# Reviewing a two-helix minibinder against Pythium oligandrum elicitin

The starting design was a 69-residue minibinder that laid two helices against a helical face of elicitin from Pythium oligandrum and reached the neighbouring loops.

Target sequence: MFTKTLVAFAALAAVSSAATCTDEQFSDSIIKLTPAIGSVSGCTADSGFSMIPPTGLPTNDQYKKMCKSTNCKTLIKEIKDANVADCELDFSKLLPGSVPLNVYVLANNFDFVCAVVGSA

Starting binder: NEIQKIIKKIKKIKKAIAALKKMLNIAKGKGGDKESRNLVRFLEAIIKYLEKFLRKKEEELREAQAQAQ

Folding the sequences together gives this model.
């Protein structure tokens, strides 16, 4: 029983170690992601996944819908093409109440998540 | 070199701001539904941030040019 408790704490610590973007990384990412902003609404309409304002990563149900959506696939390609840094974009200073989002993780996990949900 | 890197960054920031302002004008023209209002708020915040960042980079350019004298 105590061993399982220690594993749970280690898992929480690993999740909390995600790096927040520096000011330079954040600014550079916003500039690079500008072309992708126009594609967000089509993906939101197909999947229910909202990025404006950021709400975190998609749920499994949202991923299932995104995997079937040409609009979401276009958005993911545009994010990959932007070549943004692997860090948490934290809009809370600009938009209080927003949730940090790592769009690098979102885009780079997409194909793996789609393979998993498609096999289910 | 460092001066050319700063000039290139300034050009990218200005291009991004221009594109975002075009998106903002379209979003304001769509009326008052919740998604359009959220997009307007988001774009206004990002543009304000990038304009501040642009001013910072323009100051850095002036300092770098002065040091090259």
């Amino acid at each position: 029983m105590f061993t399982k408790t220690l594993v749970a704490f280690a898992a929480l610590a690993a999740v909390s170690s995600a790096a927040t973007c520096t000011d330079e990384q954040f600014s550079d990412s916003i500039i690079k992601l500008t072309p992708a902003i126009g594609s967000v609404s089509g993906c939101t309409a197909d999947s229910g996944f909202s990025m404006i304002p950021p709400t975190g990563l998609p749920t499994n149900d949202q991923y299932k819908k995104m995997c079937k959506s040409t609009n979401c696939k276009t958005l993911i390609k545009e994010i990959k093409d932007a070549n943004v840094a692997d860090c948490e974009l934290d809009f809370s200073k600009l938009l209080p109440g927003s949730v940090p989002l790592n769009v690098y993780v979102l885009a780079n996990n997409f194909d793996f998540v789609c393979a998993v949900v498609g096999s289910a | 070199n460092e001066i050319q890197k700063i000039i290139k960054k300034i050009k990218k920031i200005k291009k991004a701001i221009a594109a975002l302002k075009k998106m903002l004008n379209i979003a304001k023209g769509k009326g008052g539904d919740k998604e359009s209002r959220n997009l307007v708020r988001f774009l206004e915040a990002i543009i304000k941030y990038l304009e501040k960042f642009l001013r910072k980079k323009e100051e850095e350019l002036r300092e770098a040019q002065a040091q090259a004298q």

On binder helix 1, I13 and A16 rested on target I31, L20 on target T34, and M23 on target T34 and I37. On helix 2, L39, F42, A45 and I46 together covered a hydrophobic patch of target I30, I52, F91 and L95. Binder Y49 lay against target F26 and L94 and hydrogen-bonded to S27, while binder L50 and F53 met target I30 and S27, respectively. Salt bridges tied binder K9 to target E24 and D28, and binder K57 to target E24.

Every structure and outcome here came from computation, with no affinity measured. Each swap names a binder position.

## Trial 1: K12->I and L50->N

Binder K12 had only grazed target I31, whereas L50 sat against target I30. Predicted affinity fell sharply, and the starting design remained the running best. The variant could not be placed reliably on the target. A polar amide may have been a poor partner for I30, although the effects of the two swaps were not separated.

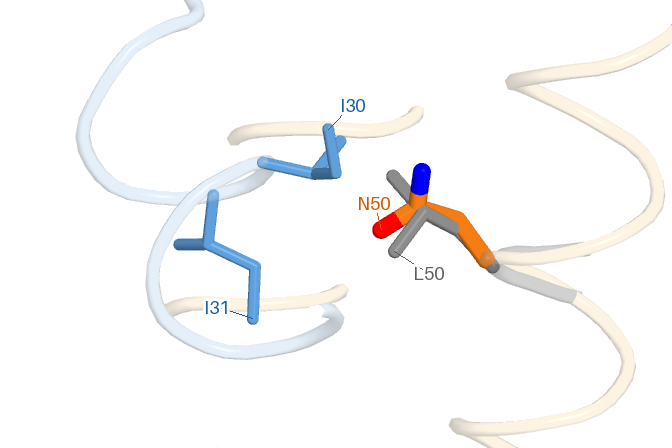
L50->N is shown on the earlier design's pose near target I30 and I31, with the old side chain gray, the new one orange and target residues blue. These views use one predicted model apiece and draw its polar contacts as dashes; the description keeps to bonds found in a majority of the models.

## Trial 2: L20->Q

The original leucine leaned on target T34. The swap was predicted to be helpful, and the variant became the running best. Glutamine kept that contact, hydrogen-bonded to T34 and reached target I37. Its amide probably suited the threonine hydroxyl, to which leucine could offer no partner. Elsewhere, binder L43, Y49 and L50 gained contacts with target I37, I30 and I31, respectively, while binder L39 left target I52.

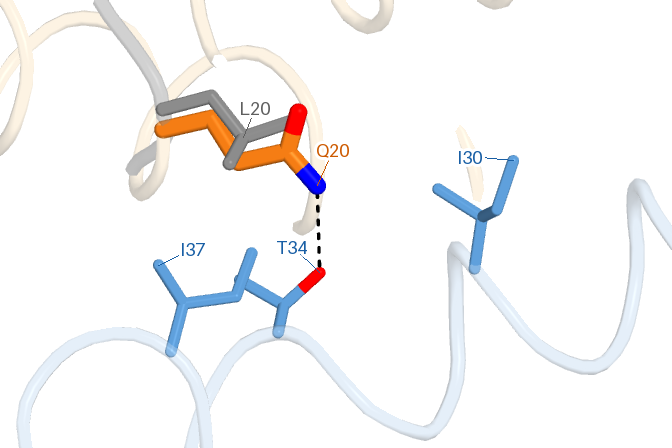
L20->Q is shown with target I30, T34 and I37.

## Trial 3: E59->R

Binder E59, on helix 2, had no lasting contact with the target. Predicted affinity hardly moved, and the swap was not kept. Arginine also stayed clear of the target, which likely explained why reversing the charge mattered so little.

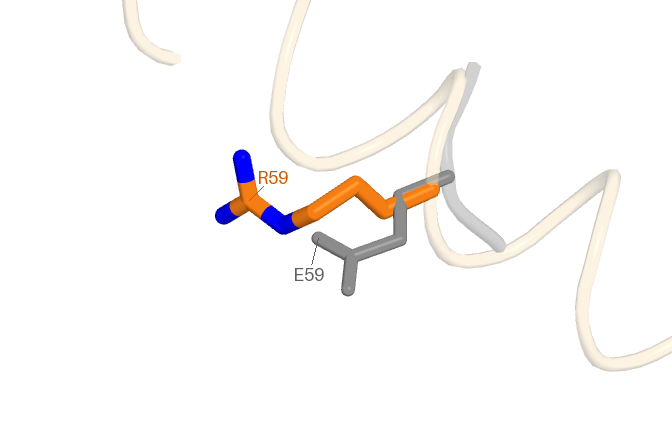
E59->R is shown with no target residue near enough to draw.

## Trial 4: Y49->L

In the running best, Y49 nestled among target F26, S27, I30 and L94 and hydrogen-bonded to S27. Leucine was expected to reduce affinity greatly, so tyrosine stayed. The smaller side chain still met target F26 and L94 but lost S27 and I30, and binder A45 parted from target L95. Hydrophobicity alone seemed insufficient at a site where tyrosine supplied both a broad ring and a hydrogen bond.

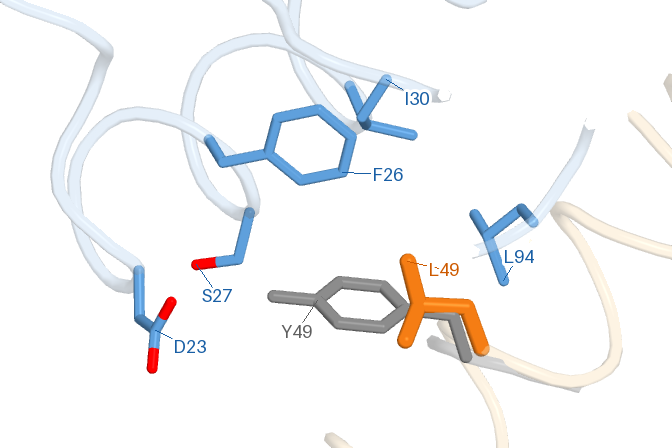
Y49->L is shown among target D23, F26, S27, I30 and L94.

## Trial 5: K9->F and Y49->V

Binder K9 had paired with target E24 and D28, and Y49 had occupied the site around target F26, S27 and L94. The variant was far inferior by the score and was dropped. No dependable binding arrangement emerged. Phenylalanine could not form salt bridges, and valine lacked tyrosine's reach and hydroxyl, so either swap or both could have been responsible.

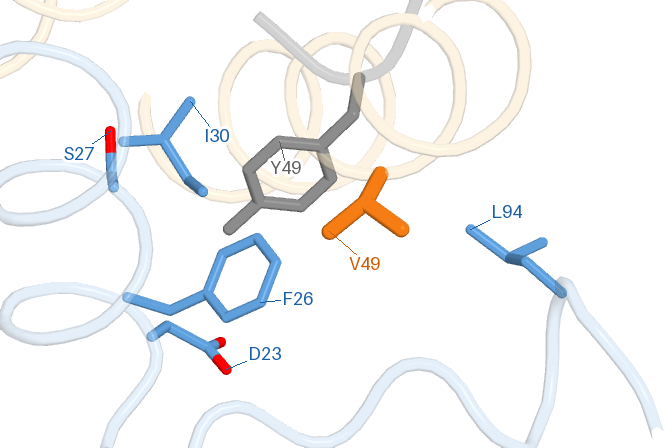
Y49->V is shown with target D23, F26, S27, I30 and L94.

## Trial 6: A16->Q and R41->F

The small binder A16 sat against target I31, while R41 only brushed target L95. Together the swaps were predicted to be very harmful, and neither was carried forward. The binder's placement became uncertain, leaving no contacts to interpret. Glutamine may have crowded a close approach between helices, but an effect of the new phenylalanine could not be excluded.

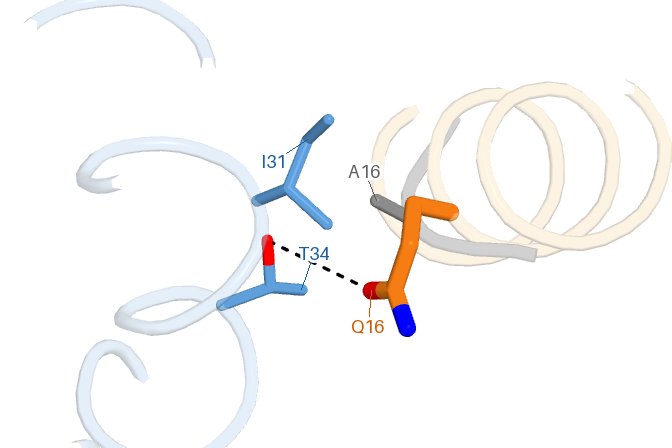
A16->Q is shown beside target I31 and T34.

## Trial 7: I13->T and I26->S

Binder I13 touched target I31, and binder I26 had no consistent partner on the target. Predicted affinity rose, and both swaps joined Q20 in the running best. T13 still touched target I31 and S26 remained off the interface, so the contacts did not explain the gain. A smaller residue may have fitted better at position 13, or a polar one at position 26.

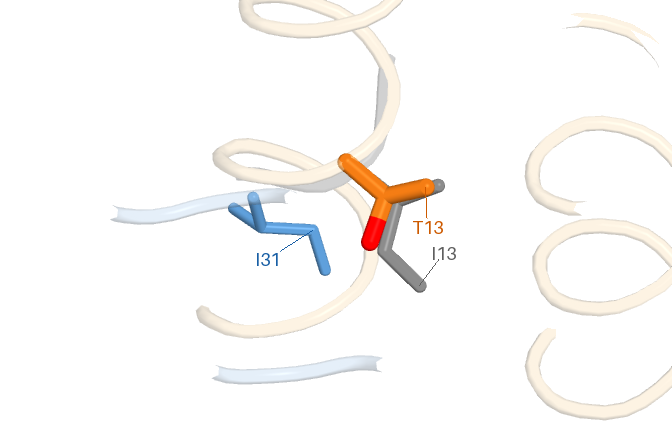
I13->T is shown next to target I31.

## Trial 8: T13->L

The newly installed threonine rested on target I31. Replacing it was expected to reduce affinity, and T13 was retained. Leucine also reached I31, but binder L50 and F53 both lost touch with that residue, and binder Y49 lost its hydrogen bond to target S27. Extra bulk on helix 1 plausibly disturbed the seating of helix 2.

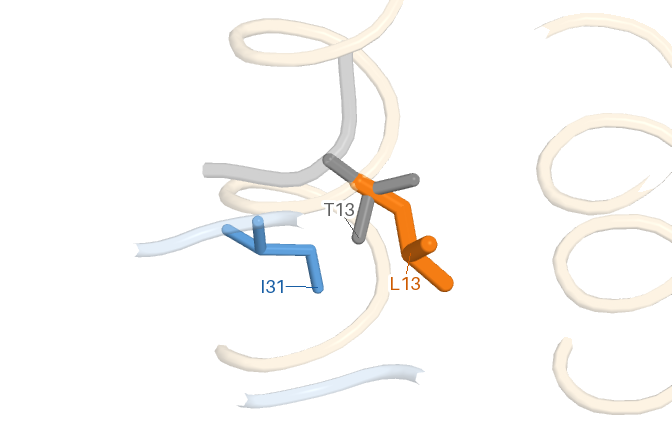
T13->L is shown beside target I31.

## Trial 9: E35->Q

Binder E35 skimmed target S41 and T44. The swap was predicted to be harmless but brought no gain, so the running best stood. The neutral amide settled more closely against both target residues, suggesting that added contact at this edge of the interface was worth little.

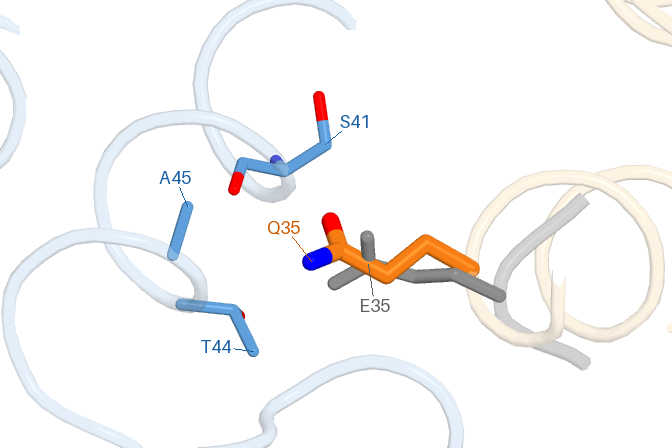
E35->Q is shown with target S41, T44 and A45.

## Trial 10: Q20->Y and L43->F

Binder Q20 hydrogen-bonded to target T34 and, like binder L43, touched target I37. This pair was inferior by the score and was set aside. Y20 contacted target I30, T34 and I37, with its hydrogen bond now going to the I30 backbone, and F43 stayed on I37. Binder A45 gained target L94, and Y49 bonded to the backbone of target D23. Losing the T34 hydrogen bond or crowding two rings around I37 may have outweighed these additions.

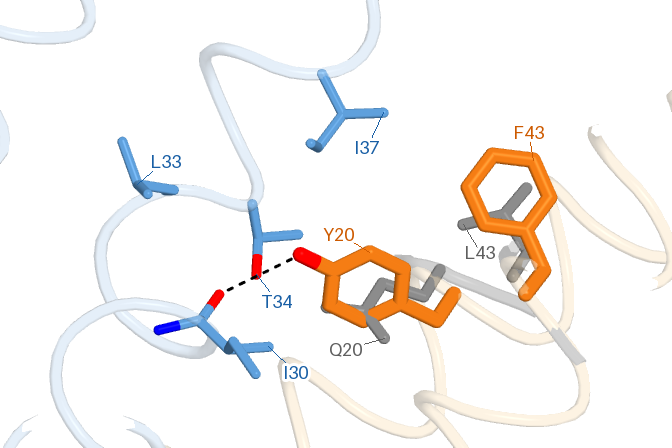
Q20->Y and L43->F are shown with target I30, L33, T34 and I37.

## Trial 11: L43->N and F53->R

Binder L43 had covered target I37, and F53 had lain across target S27 and I31. A large fall in predicted affinity ruled the pair out. N43 made no stable contact, while R53 gave up target I31 but formed a salt bridge with E24 and a hydrogen bond to S27. Helix 1 also loosened, as binder T13, Q20 and M23 lost target I31, I37 and T34, respectively. The new polar links apparently could not repay so much lost packing, whichever swap caused it.

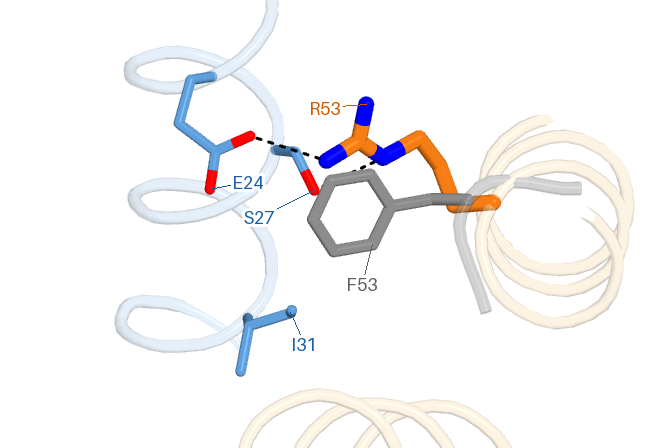
F53->R is shown near target E24, S27 and I31.

## Trial 12: Q20->W and F53->D

Binder Q20 engaged target T34 and I37, and F53 met target S27 and I31. The variant was about level by the score and was not adopted. W20 kept a hydrogen bond to target T34 and spread over I30, I37 and I52, whereas D53 made only glancing contact. Binder A16, M23 and L39 gained target T34, I52 and P53, respectively, while binder K9, M23 and L43 lost target D28, T34 and I37. A gain from one swap might have offset a loss from the other, or both might have been nearly neutral.

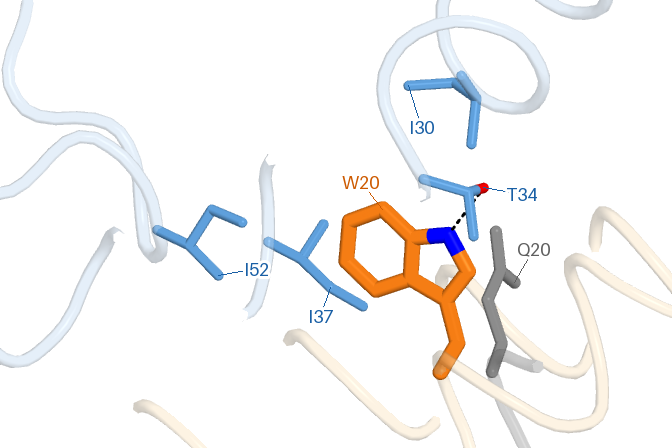
Q20->W is shown among target I30, T34, I37 and I52.

## Trial 13: A19->Y and F42->W

Binder A19 scarcely reached target T34, while F42 sat among target I52, F91 and L95. Enlarging both was predicted to be harmful, and the running best was unchanged. Y19 now lay on target T34, and W42 added target P53 and P54 to the existing loop contacts. Binder A16 gained target T34 as M23 lost it, and binder L43 left target I37. The larger rings may have displaced neighbours that already fitted well.

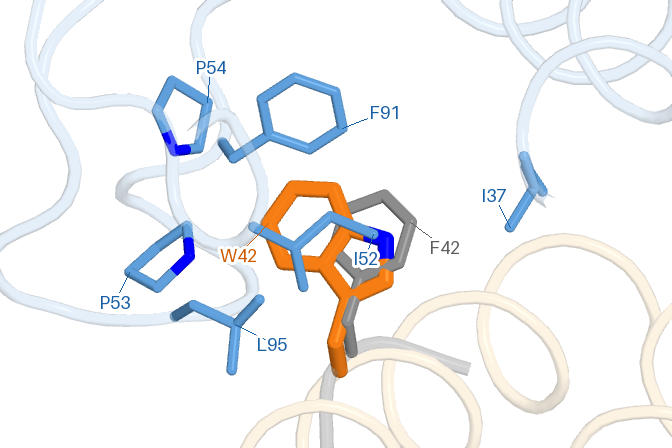
F42->W is shown with target I37, I52, P53, P54, F91 and L95.

## Trial 14: E35->T and F53->D

Binder E35 lightly touched target S41 and T44, and F53 rested on target S27 and I31. Predicted affinity stayed about the same, and neither swap was kept. T35 just brushed target S41, as D53 did target S27. The salt bridges from binder K9 to target D28 and from binder K57 to target E24 disappeared, along with the Y49 hydrogen bond to target S27. The contacts did not explain this tolerance, but it suggested that neither those links nor the F53 ring was indispensable.

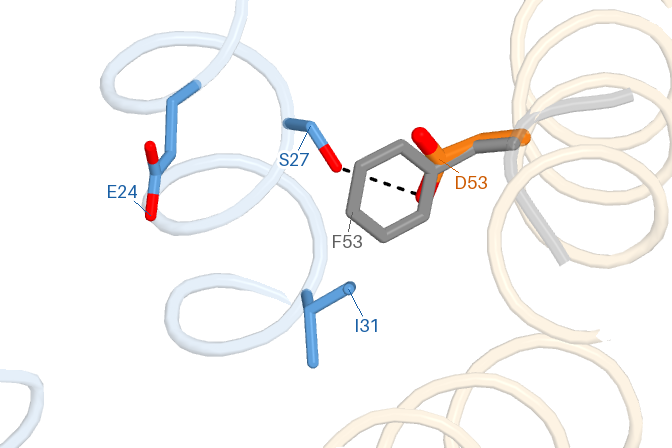
F53->D is shown beside target E24, S27 and I31.

## Trial 15: K12->E and E35->Q

Both binder residues were peripheral, K12 near target I31 and E35 near target S41 and T44. The pair was expected to leave affinity essentially unchanged and was not taken forward. E12 put a negative charge close to target D28, and binder K9 lost its salt bridge to target E24. Exposure to solvent may have softened both electrostatic costs.

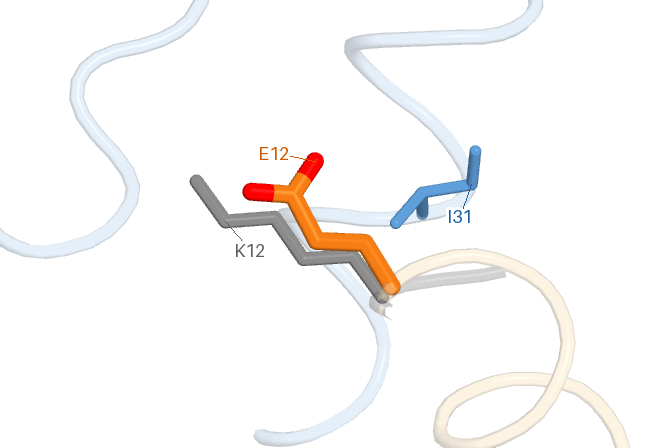
K12->E is shown with target I31.

## Trial 16: Q4->M

Binder Q4, near the start of helix 1, had no persistent target contact. Methionine was predicted to be harmless, with no advantage over the running best. It too stayed off the target, probably too far away for its hydrophobic side chain to contribute.

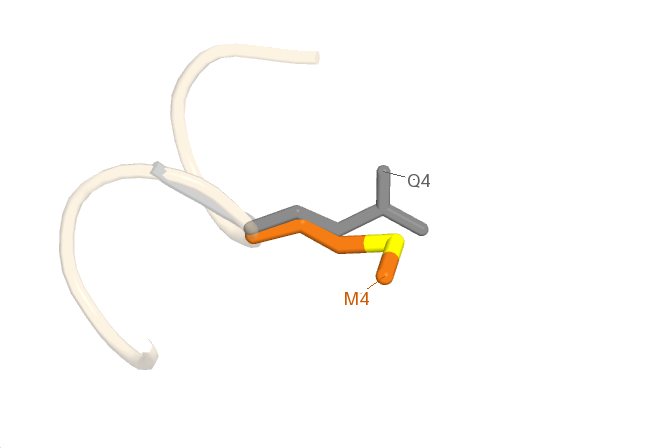
Q4->M is shown with no target residue within drawing range.

## The final design and what the target wants

The overall best was the design from trial 7, carrying I13->T, L20->Q and I26->S. It was far superior to the start by the score, and its interface was modelled with confidence.

Final binder: NEIQKIIKKIKKTKKAIAAQKKMLNSAKGKGGDKESRNLVRFLEAIIKYLEKFLRKKEEELREAQAQAQ

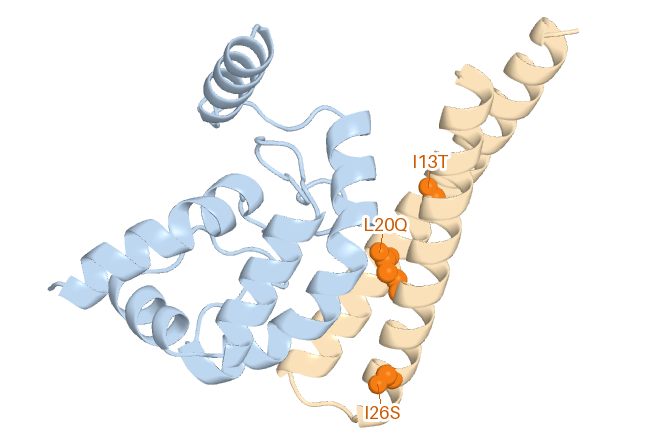
The whole final complex is shown with the target pale blue, the binder pale orange and the side chains that differ from the start as orange spheres.

The predictions favored a hydrophobic face on binder helix 2, with F42, A45 and I46 against the target's I52, F91 and L95 patch, L43 on target I37, and L50 on target I30 and I31. Tyrosine at binder position 49 was the clearest single preference, probably more for its ring than for its hydrogen bond. On helix 1, they favored compact T13 and A16 against target I31, and a residue at position 20 that could both lie against target T34 and hydrogen-bond to it, as glutamine did with M23 alongside.

Binder K9 and K57 complemented target E24 and D28, although some of their salt bridges could be lost at little predicted cost. Binder positions 4, 35 and 59 tolerated the swaps tried, and position 53 accepted aspartate in two pairings. The predictions argued against an aliphatic residue at binder position 49 and leucine at 13. On the weaker evidence of paired swaps, they also discouraged asparagine at 43 or 50 and extra bulk at 16, 19, 42 or 43, even where a larger side chain added contacts.